The starting design is a nanobody (VHH) of 118 residues that sits against the helices of a four-helix bundle protein from Dialister. All structures and binding effects described here are computed, not measured, and may be mistaken.

Target sequence: MGSYRDLQVFQLSRKLTVLTYKQVVSKMPPSEIYALSSQIRRAVTSITFNIAEGYGRKTLKDRIHFLYIARGSLYELEAQLITCMDLGYLKQEEMKDVVLLQSQVARMLAGLIRANEMSQGNISQ

Starting nanobody: EVQLVESGGGLVQPGRSLTLSCAASGFTFSLYIMGWYRQAPGKQRELVAAIATEITDYADSVKGRFTISRDNAKNSIYLQMNSLRPEDTALYYCARLYGHGLSPPVVWGQGTQVTVSS

Predicted structure:
């Protein structure tokens, strides 16, 4: 059993969580603590948690399923960051590092899903 | 008008180094994520490296060999390319990325050719 802790995407998703709390959540007004801020905290942590969940599953099909759930959380986070900018809570410059790290995690997760799907479907290439 | 002008490409032998430069004008440079993309013959344009404020991103094929940097005072980004390989042969583009999207860049330079050959 391979350790999900050794996955680069897992390590980067941990960094994304920390950076999102530090640069986004920390700047949210108190009125959002149980609203948009709570949703952001849930979405960004779900990326990390669903990667780990997938690697605890018995079948490769189940693993791929949870990796797609993690991808869904990445898109949710993207929409939430856009919403923060639309509402004036943060400026584009303040979110550059979070956005780039999120994009990096998304690219790595897509590669991981593709690799697992190739293992599931076959090996000819 | 928005302009991105790449320079520093050329013909080099495998194992050698090159530094690419991109000078930007016509927009508030520090606001944006900036990046380098490349296009080899017959292939799609691909991300090589991107830089925000402190966070950088690299394609797996160039990690450890290429380094992106930016100088906001000069409105410029750079790509230091070490240990060049024939597969690094491509037209290299400077690009302005959006700060909130996963969409491909819509602002590009003309590109600078890098050819790695014996």
């Amino acid at each position: 059993m391979g350790s999900y802790r050794d996955l680069q995407v897992f390590q980067l998703s941990r960094k994304l969580t920390v950076l999102t709390y530090k640069q986004v959540v920390s700047k949210m007004p108190p009125s959002e603590i149980y609203a948009l801020s709570s949703q952001i905290r849930r979405a960004v942590t779900s990326i990390t948690f669903n990667i780990a969940e997938g690697y605890g599953r018995k079948t490769l099909k189940d693993r791929i399923h949870f990796l797609y759930i993690a991808r869904g959380s990445l898109y949710e986070l993207e929409a939430q960051l856009i919403t923060c900018m639309d509402l004036g809570y943060l400026k584009q410059e303040e979110m550059k590092d979070v956005v780039l790290l999120q994009s990096q995690v998304a690219r790595m997760l897509a590669g991981l899903i593709r690799a697992n799907e190739m293992s599931q479907g076959n090996i000819s290439q | 008008e928005v302009q991105l002008v790449e320079s520093g490409g050329g013909l080099v032998q495998p194992g050698r180094s090159l530094t690419l430069s991109c000078a930007a004008s016509g927009f508030t440079f520090s606001l944006y994520i900036m990046g380098w993309y490349r296009q080899a013959p017959g292939k799609q344009r691909e991300l090589v490296a991107a830089i925000a404020t402190e966070i950088t991103d690299y394609a797996d094929s160039v990690k450890g060999r290429f380094t992106i940097s930016r100088d906001n005072a000069k409105n410029s980004i750079y790509l230091q390319m070490n240990s060049l390989r024939p597969e690094d042969t491509a037209l290299y583009y400077c690009a302005r990325l959006y700060g909130h999207g996963l969409s491909p860049p819509v602002v590009w330079g003309q590109g600078t050719q890098v050819t790695v050959s014996s």

Residues are numbered sequentially along each chain, not by an antibody scheme. All three binding loops touch the target. Ile33 in CDR1 and Ala50, Ala52 and Ile55 in CDR2 gather around the target's Leu100, while the CDR2 backbone hydrogen-bonds to target Asp97. The binder's Asp57 forms a salt bridge with target Arg107. In CDR3, His100 rests on target Ile82 and Met85, and Leu102 on target Tyr75, Glu78 and Ser103.

Engineered into the starting design, T53S in CDR2 and H100F in CDR3 are predicted to tighten binding. Ser53 keeps the threonine's hydrogen bonds to target Lys96 and Asp97. Phe100 retains the histidine's contacts and also reaches target Glu78, Leu81 and Val99. Elsewhere, binder Ile55 gains target Lys15, and binder Leu102 stops packing against target Tyr75 and Glu78. A nonpolar ring plausibly suits this largely hydrophobic patch better than histidine, although the pairing does not isolate either edit. Both are carried forward.

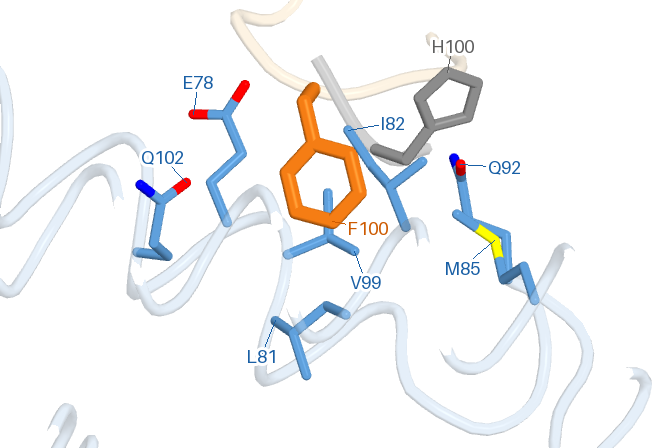
H100F, with the old side chain in gray, the new one in orange and target residues, including Leu81, Ile82, Met85 and Val99, in blue. Here and below, any dashes link polar atoms that lie close in one sampled model; the description keeps to bonds found in a majority of the models.

Against the best design so far, the A52G candidate loses on predicted affinity. Ala52 in CDR2 fits against target Lys96, Asp97 and Leu100, whereas glycine only grazes them, and binder Ile33 also loses its contact with Leu100. The alanine's methyl group probably fills a small space, and glycine may loosen the loop as well.

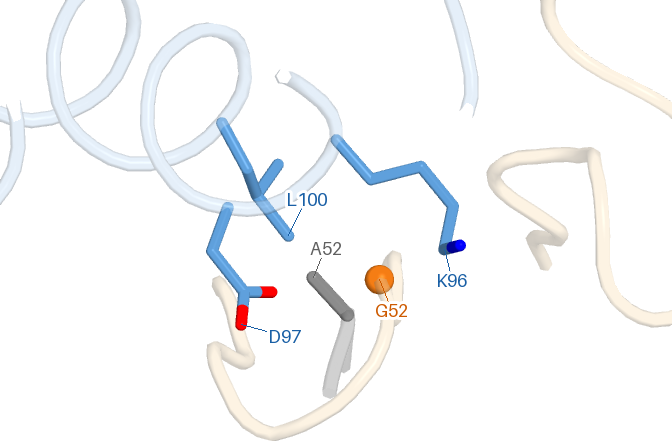
A52G beside target Lys96, Asp97 and Leu100.

Computationally, the binder carrying Y98L in CDR3 binds comparably to the best design so far. Tyr98 leans on target Gln92, while leucine finds no lasting partner. That contact appears to contribute little, and the edit is not kept.

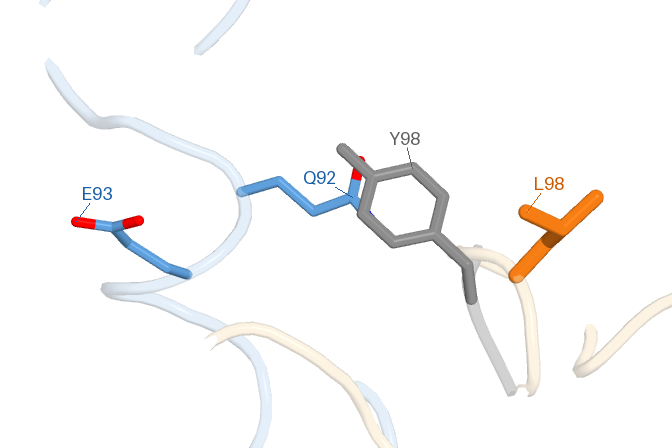
Y98L with target Gln92 and Glu93.

The next candidate pairs I51L in CDR2 with L102Q in CDR3, and predicted affinity worsens sharply. Beforehand, Ile51 only brushes target Leu100, while binder Leu102 lies against target Leu100 and Ser103. The candidate cannot be placed reliably on the target, so its contacts are unknown. A polar amide may be a poor substitute for Leu102, or the change at position 51 may disturb CDR2.

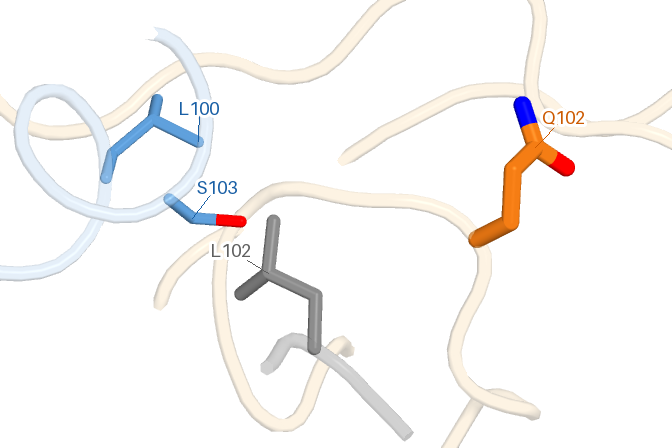
L102Q laid onto the earlier design's pose, near target Leu100 and Ser103.

Built into the best design so far, I33W in CDR1 and I51M in CDR2 are expected to loosen binding greatly. Ile33 nestles against target Lys96, Val99 and Leu100, while Ile51 is at the margin of the interface. No dependable model of the new complex emerges. Tryptophan may be too bulky for the isoleucine's space, but the methionine could share the blame.

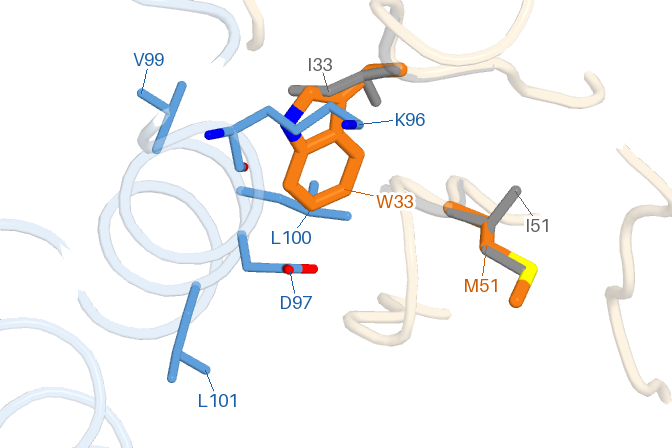
I33W and I51M laid onto the earlier design's pose, with target residues including Lys96, Val99 and Leu100.

Against the best design so far, the I33K candidate loses heavily on predicted affinity. Its binding arrangement is also uncertain, but this time a single edit is responsible. Lysine would bring a positive charge against the target's nonpolar Val99 and Leu100 and close to its Lys96, so burial of charge and repulsion are both plausible costs.

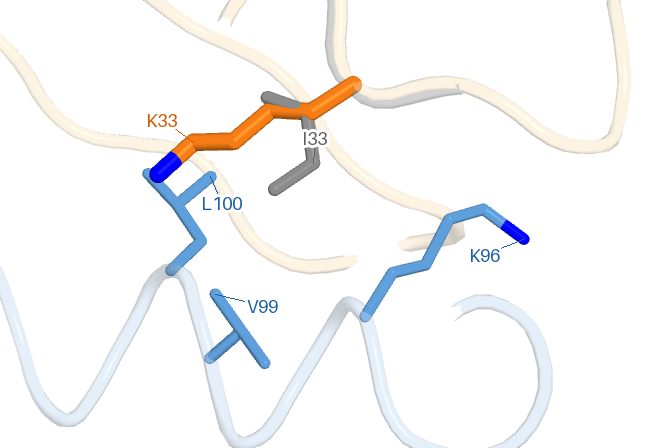
I33K laid onto the earlier design's pose, facing target Lys96, Val99 and Leu100.

In the calculations, the binder carrying P105E in CDR3 binds more favorably than the best design so far. Neither proline nor glutamate makes a persistent target contact, and the one change elsewhere is that binder Phe100 loses target Met85. The contacts do not explain the gain, though removing proline's backbone constraint might let the loop settle differently. P105E is carried forward.

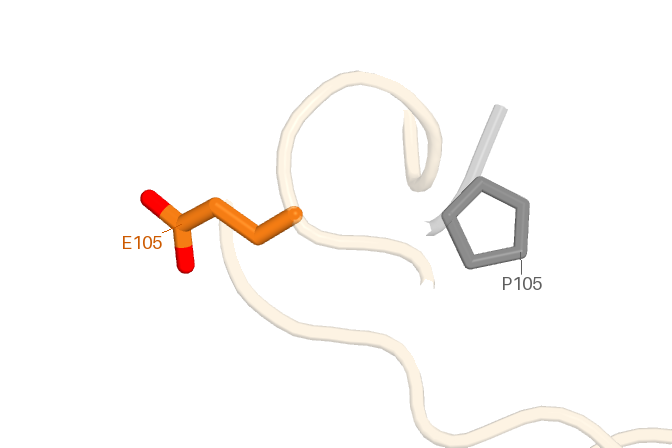
P105E, with the old binder laid onto the new pose and no target residue close enough to draw.

With I33T, predicted affinity is maintained. Threonine only skims target Lys96 and Leu100 and gives up Val99, and binder Leu102 loses target Ser103. Position 33 thus seems to accept a smaller, uncharged, branched side chain far more readily than lysine, even with looser packing. The design keeps Ile33.

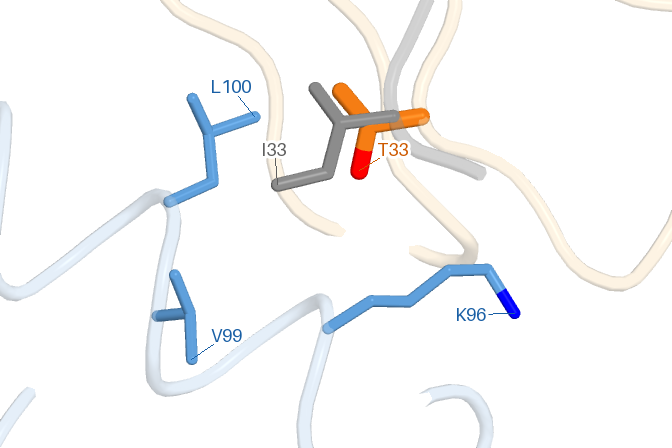
I33T beside target Lys96, Val99 and Leu100.

Introduced into the best design so far, D57N in CDR2 is predicted to loosen binding. Asp57 hydrogen-bonds to target Gln104 and forms the salt bridge with Arg107. Asparagine rests against target Leu100 and Gln104, but loses the hydrogen bond to Gln104 and offers Arg107 only a neutral one. Since the two side chains are nearly the same shape, the missing charge is the likely cause.

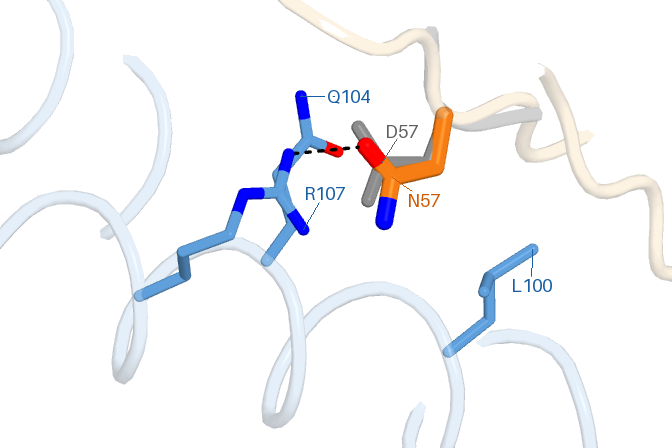
D57N with target Leu100, Gln104 and Arg107.

Against the best design so far, the candidate with T56A in CDR2 and F100L in CDR3 loses on computed affinity. Position 56 has only glancing contact with target Leu100 and Gln104 in either form. At binder position 100, leucine keeps target Leu81 and Val99 and picks up Met85, but gives up Glu78, Ile82 and Gln102. Binder Ile33 and Leu102 also lose target Val99 and Ser103, respectively. Leucine may cover the patch less well than the ring does, although T56A could also contribute.

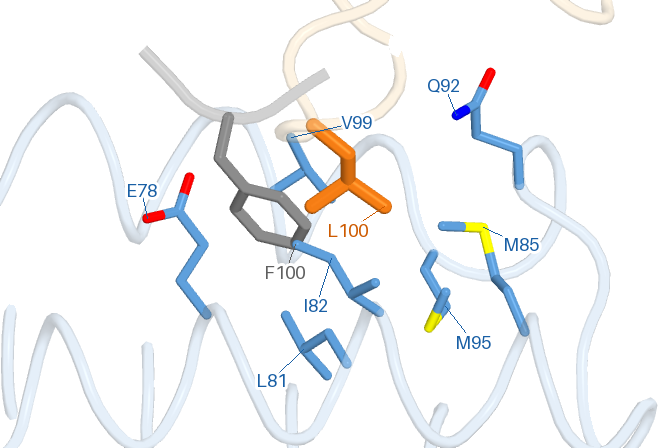
F100L among target residues including Glu78, Leu81, Ile82, Met85 and Val99.

Computationally, the binder carrying D57N together with L97F in CDR3 binds comparably to the best design so far. Asn57 again trades the salt bridge to target Arg107 for a hydrogen bond. Binder Leu97 hardly reaches target Gln92, and Phe97 has no stable target contact, but the loop's other contacts shift. Gly99 gains a backbone hydrogen bond to target Gln92, Phe100 regains target Met85, and Leu102 exchanges target Ser103 for Tyr75. Because D57N alone is unfavorable, L97F seems to compensate, perhaps by repositioning CDR3. Neither edit is kept.

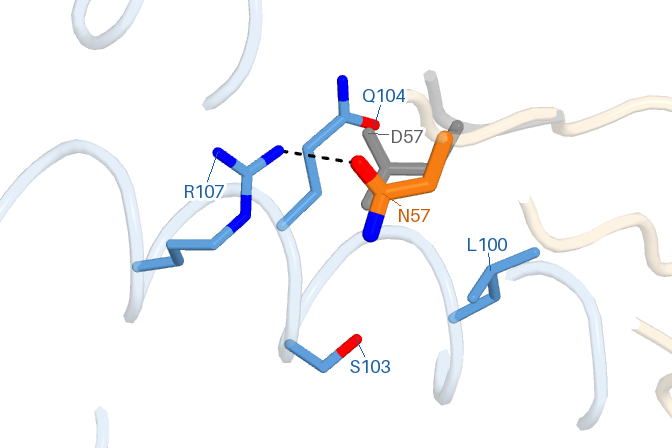
D57N near target Leu100, Ser103, Gln104 and Arg107.

Next come A52N and I55R, both in CDR2, and predicted affinity falls steeply. Ala52 occupies a close-fitting spot, and Ile55 lies against target Lys15, Leu19, Asp97, Leu100 and Leu101. The modelling gives no trustworthy placement for this candidate. Asparagine may crowd the alanine's site, and arginine would put a charge among leucines and near a lysine, but the two effects cannot be separated.

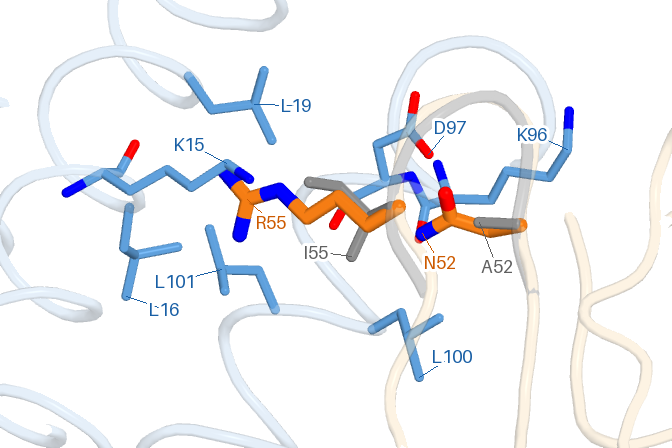
A52N and I55R laid onto the earlier design's pose, with target residues including Lys15, Leu19, Asp97 and Leu100.

Engineered into the best design so far, L31S in CDR1 is predicted to tighten binding. Leu31 contacts target Glu93 and makes a backbone hydrogen bond to Gln92, whereas serine only lightly touches these and target Lys96. The gains appear in CDR3, where Phe100 recovers target Met85 and Gly101 forms a backbone hydrogen bond to target Ser103, though Leu102 no longer packs against that serine. A small polar residue may suit this polar edge and let the nanobody seat better. L31S is carried forward.

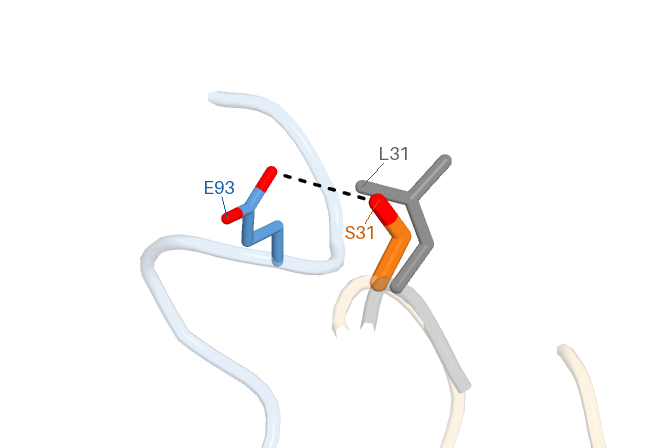
L31S next to target Glu93.

Against the best design so far, the E54V candidate ties on predicted affinity. Glu54 in CDR2 sits near the like charge of target Asp97. Valine removes that charge and keeps the backbone hydrogen bond to Asp97, which suggests that the apparent repulsion costs little. Glu54 stays.

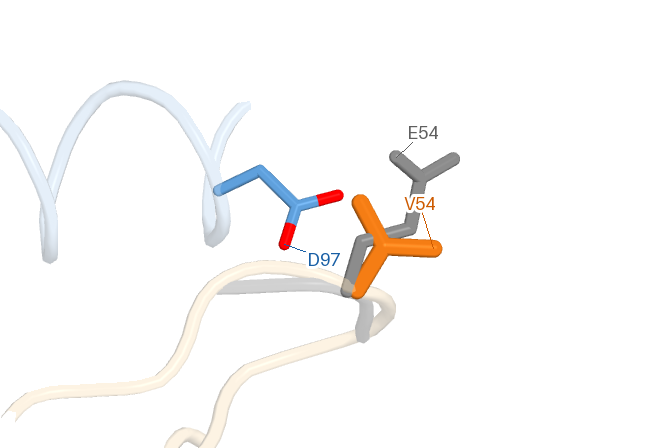
E54V next to target Asp97.

As modelled, the binder carrying S53R binds about as well as the best design so far. Arginine replaces the serine's hydrogen bond to target Lys96 with a salt bridge to Asp97, and the backbone bond to Asp97 persists. One polar interaction seems to offset the other, and Ser53 is retained.

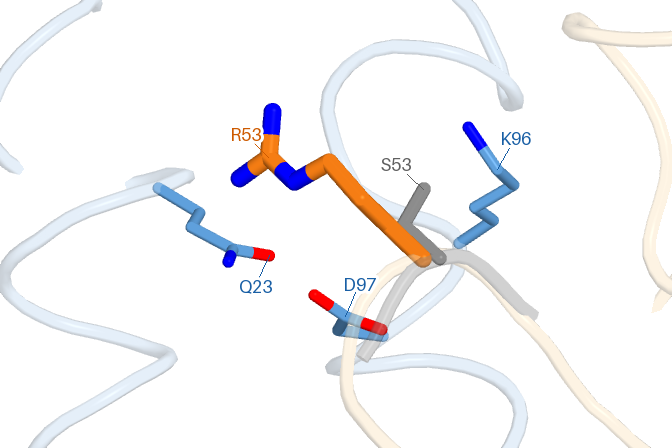
S53R with target Gln23, Lys96 and Asp97.

With Y58W in CDR2, expected affinity is about the same. Both residues hydrogen-bond to target Arg107 through the backbone, so exchanging the rings probably matters little. The edit is not adopted.

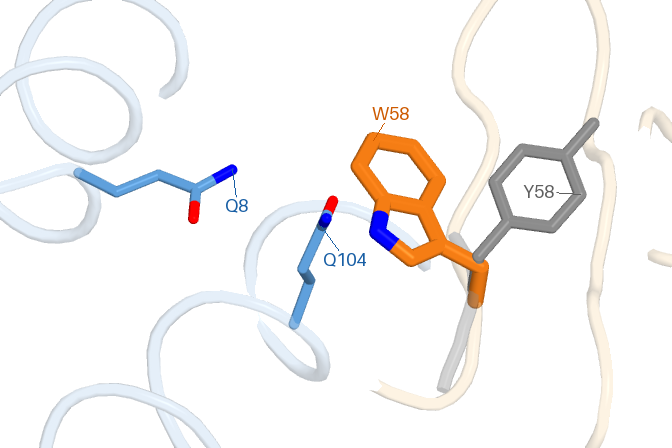
Y58W with target Gln8 and Gln104.

The best design overall carries L31S, T53S, H100F and P105E. It is predicted to bind far better than the start, and its interface is modelled with confidence.

Final nanobody: EVQLVESGGGLVQPGRSLTLSCAASGFTFSSYIMGWYRQAPGKQRELVAAIASEITDYADSVKGRFTISRDNAKNSIYLQMNSLRPEDTALYYCARLYGFGLSPEVVWGQGTQVTVSS

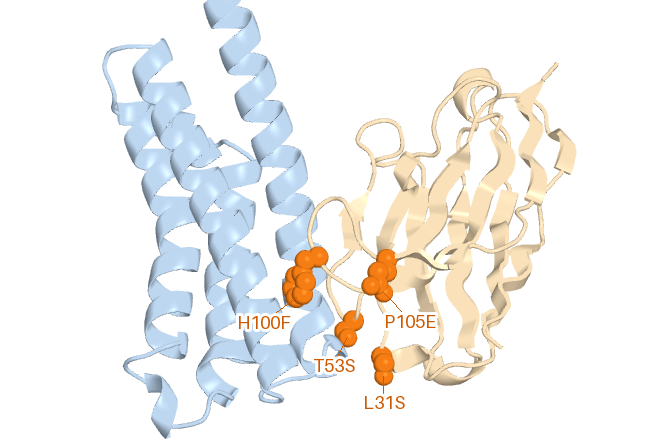
The whole final complex, with the target in pale blue, the binder in pale orange and the side chains that differ from the start as orange spheres.

For this target, the predictions favor compact, uncharged side chains around its Leu100, supplied here by the binder's Ile33, Ala50, Ala52 and Ile55, with threonine tolerated at position 33. The best-ranked designs also place phenylalanine at binder position 100, over target Leu81, Ile82, Met85 and Val99, and a negative charge at position 57, opposite target Arg107. Binder positions 53, 54 and 58 hold target Asp97 and Arg107 through the backbone and accept the substitutions tried. Serine is preferred to leucine at position 31, and glutamate to proline at 105, although neither makes close contact.

The predictions argue against lysine at binder position 33, glycine at 52 and an uncompensated loss of charge at 57. With less certainty, because these edits come in pairs, they also discourage extra bulk at 33 or 52, arginine at 55, leucine at 100, glutamine at 102 and replacement of Ile51.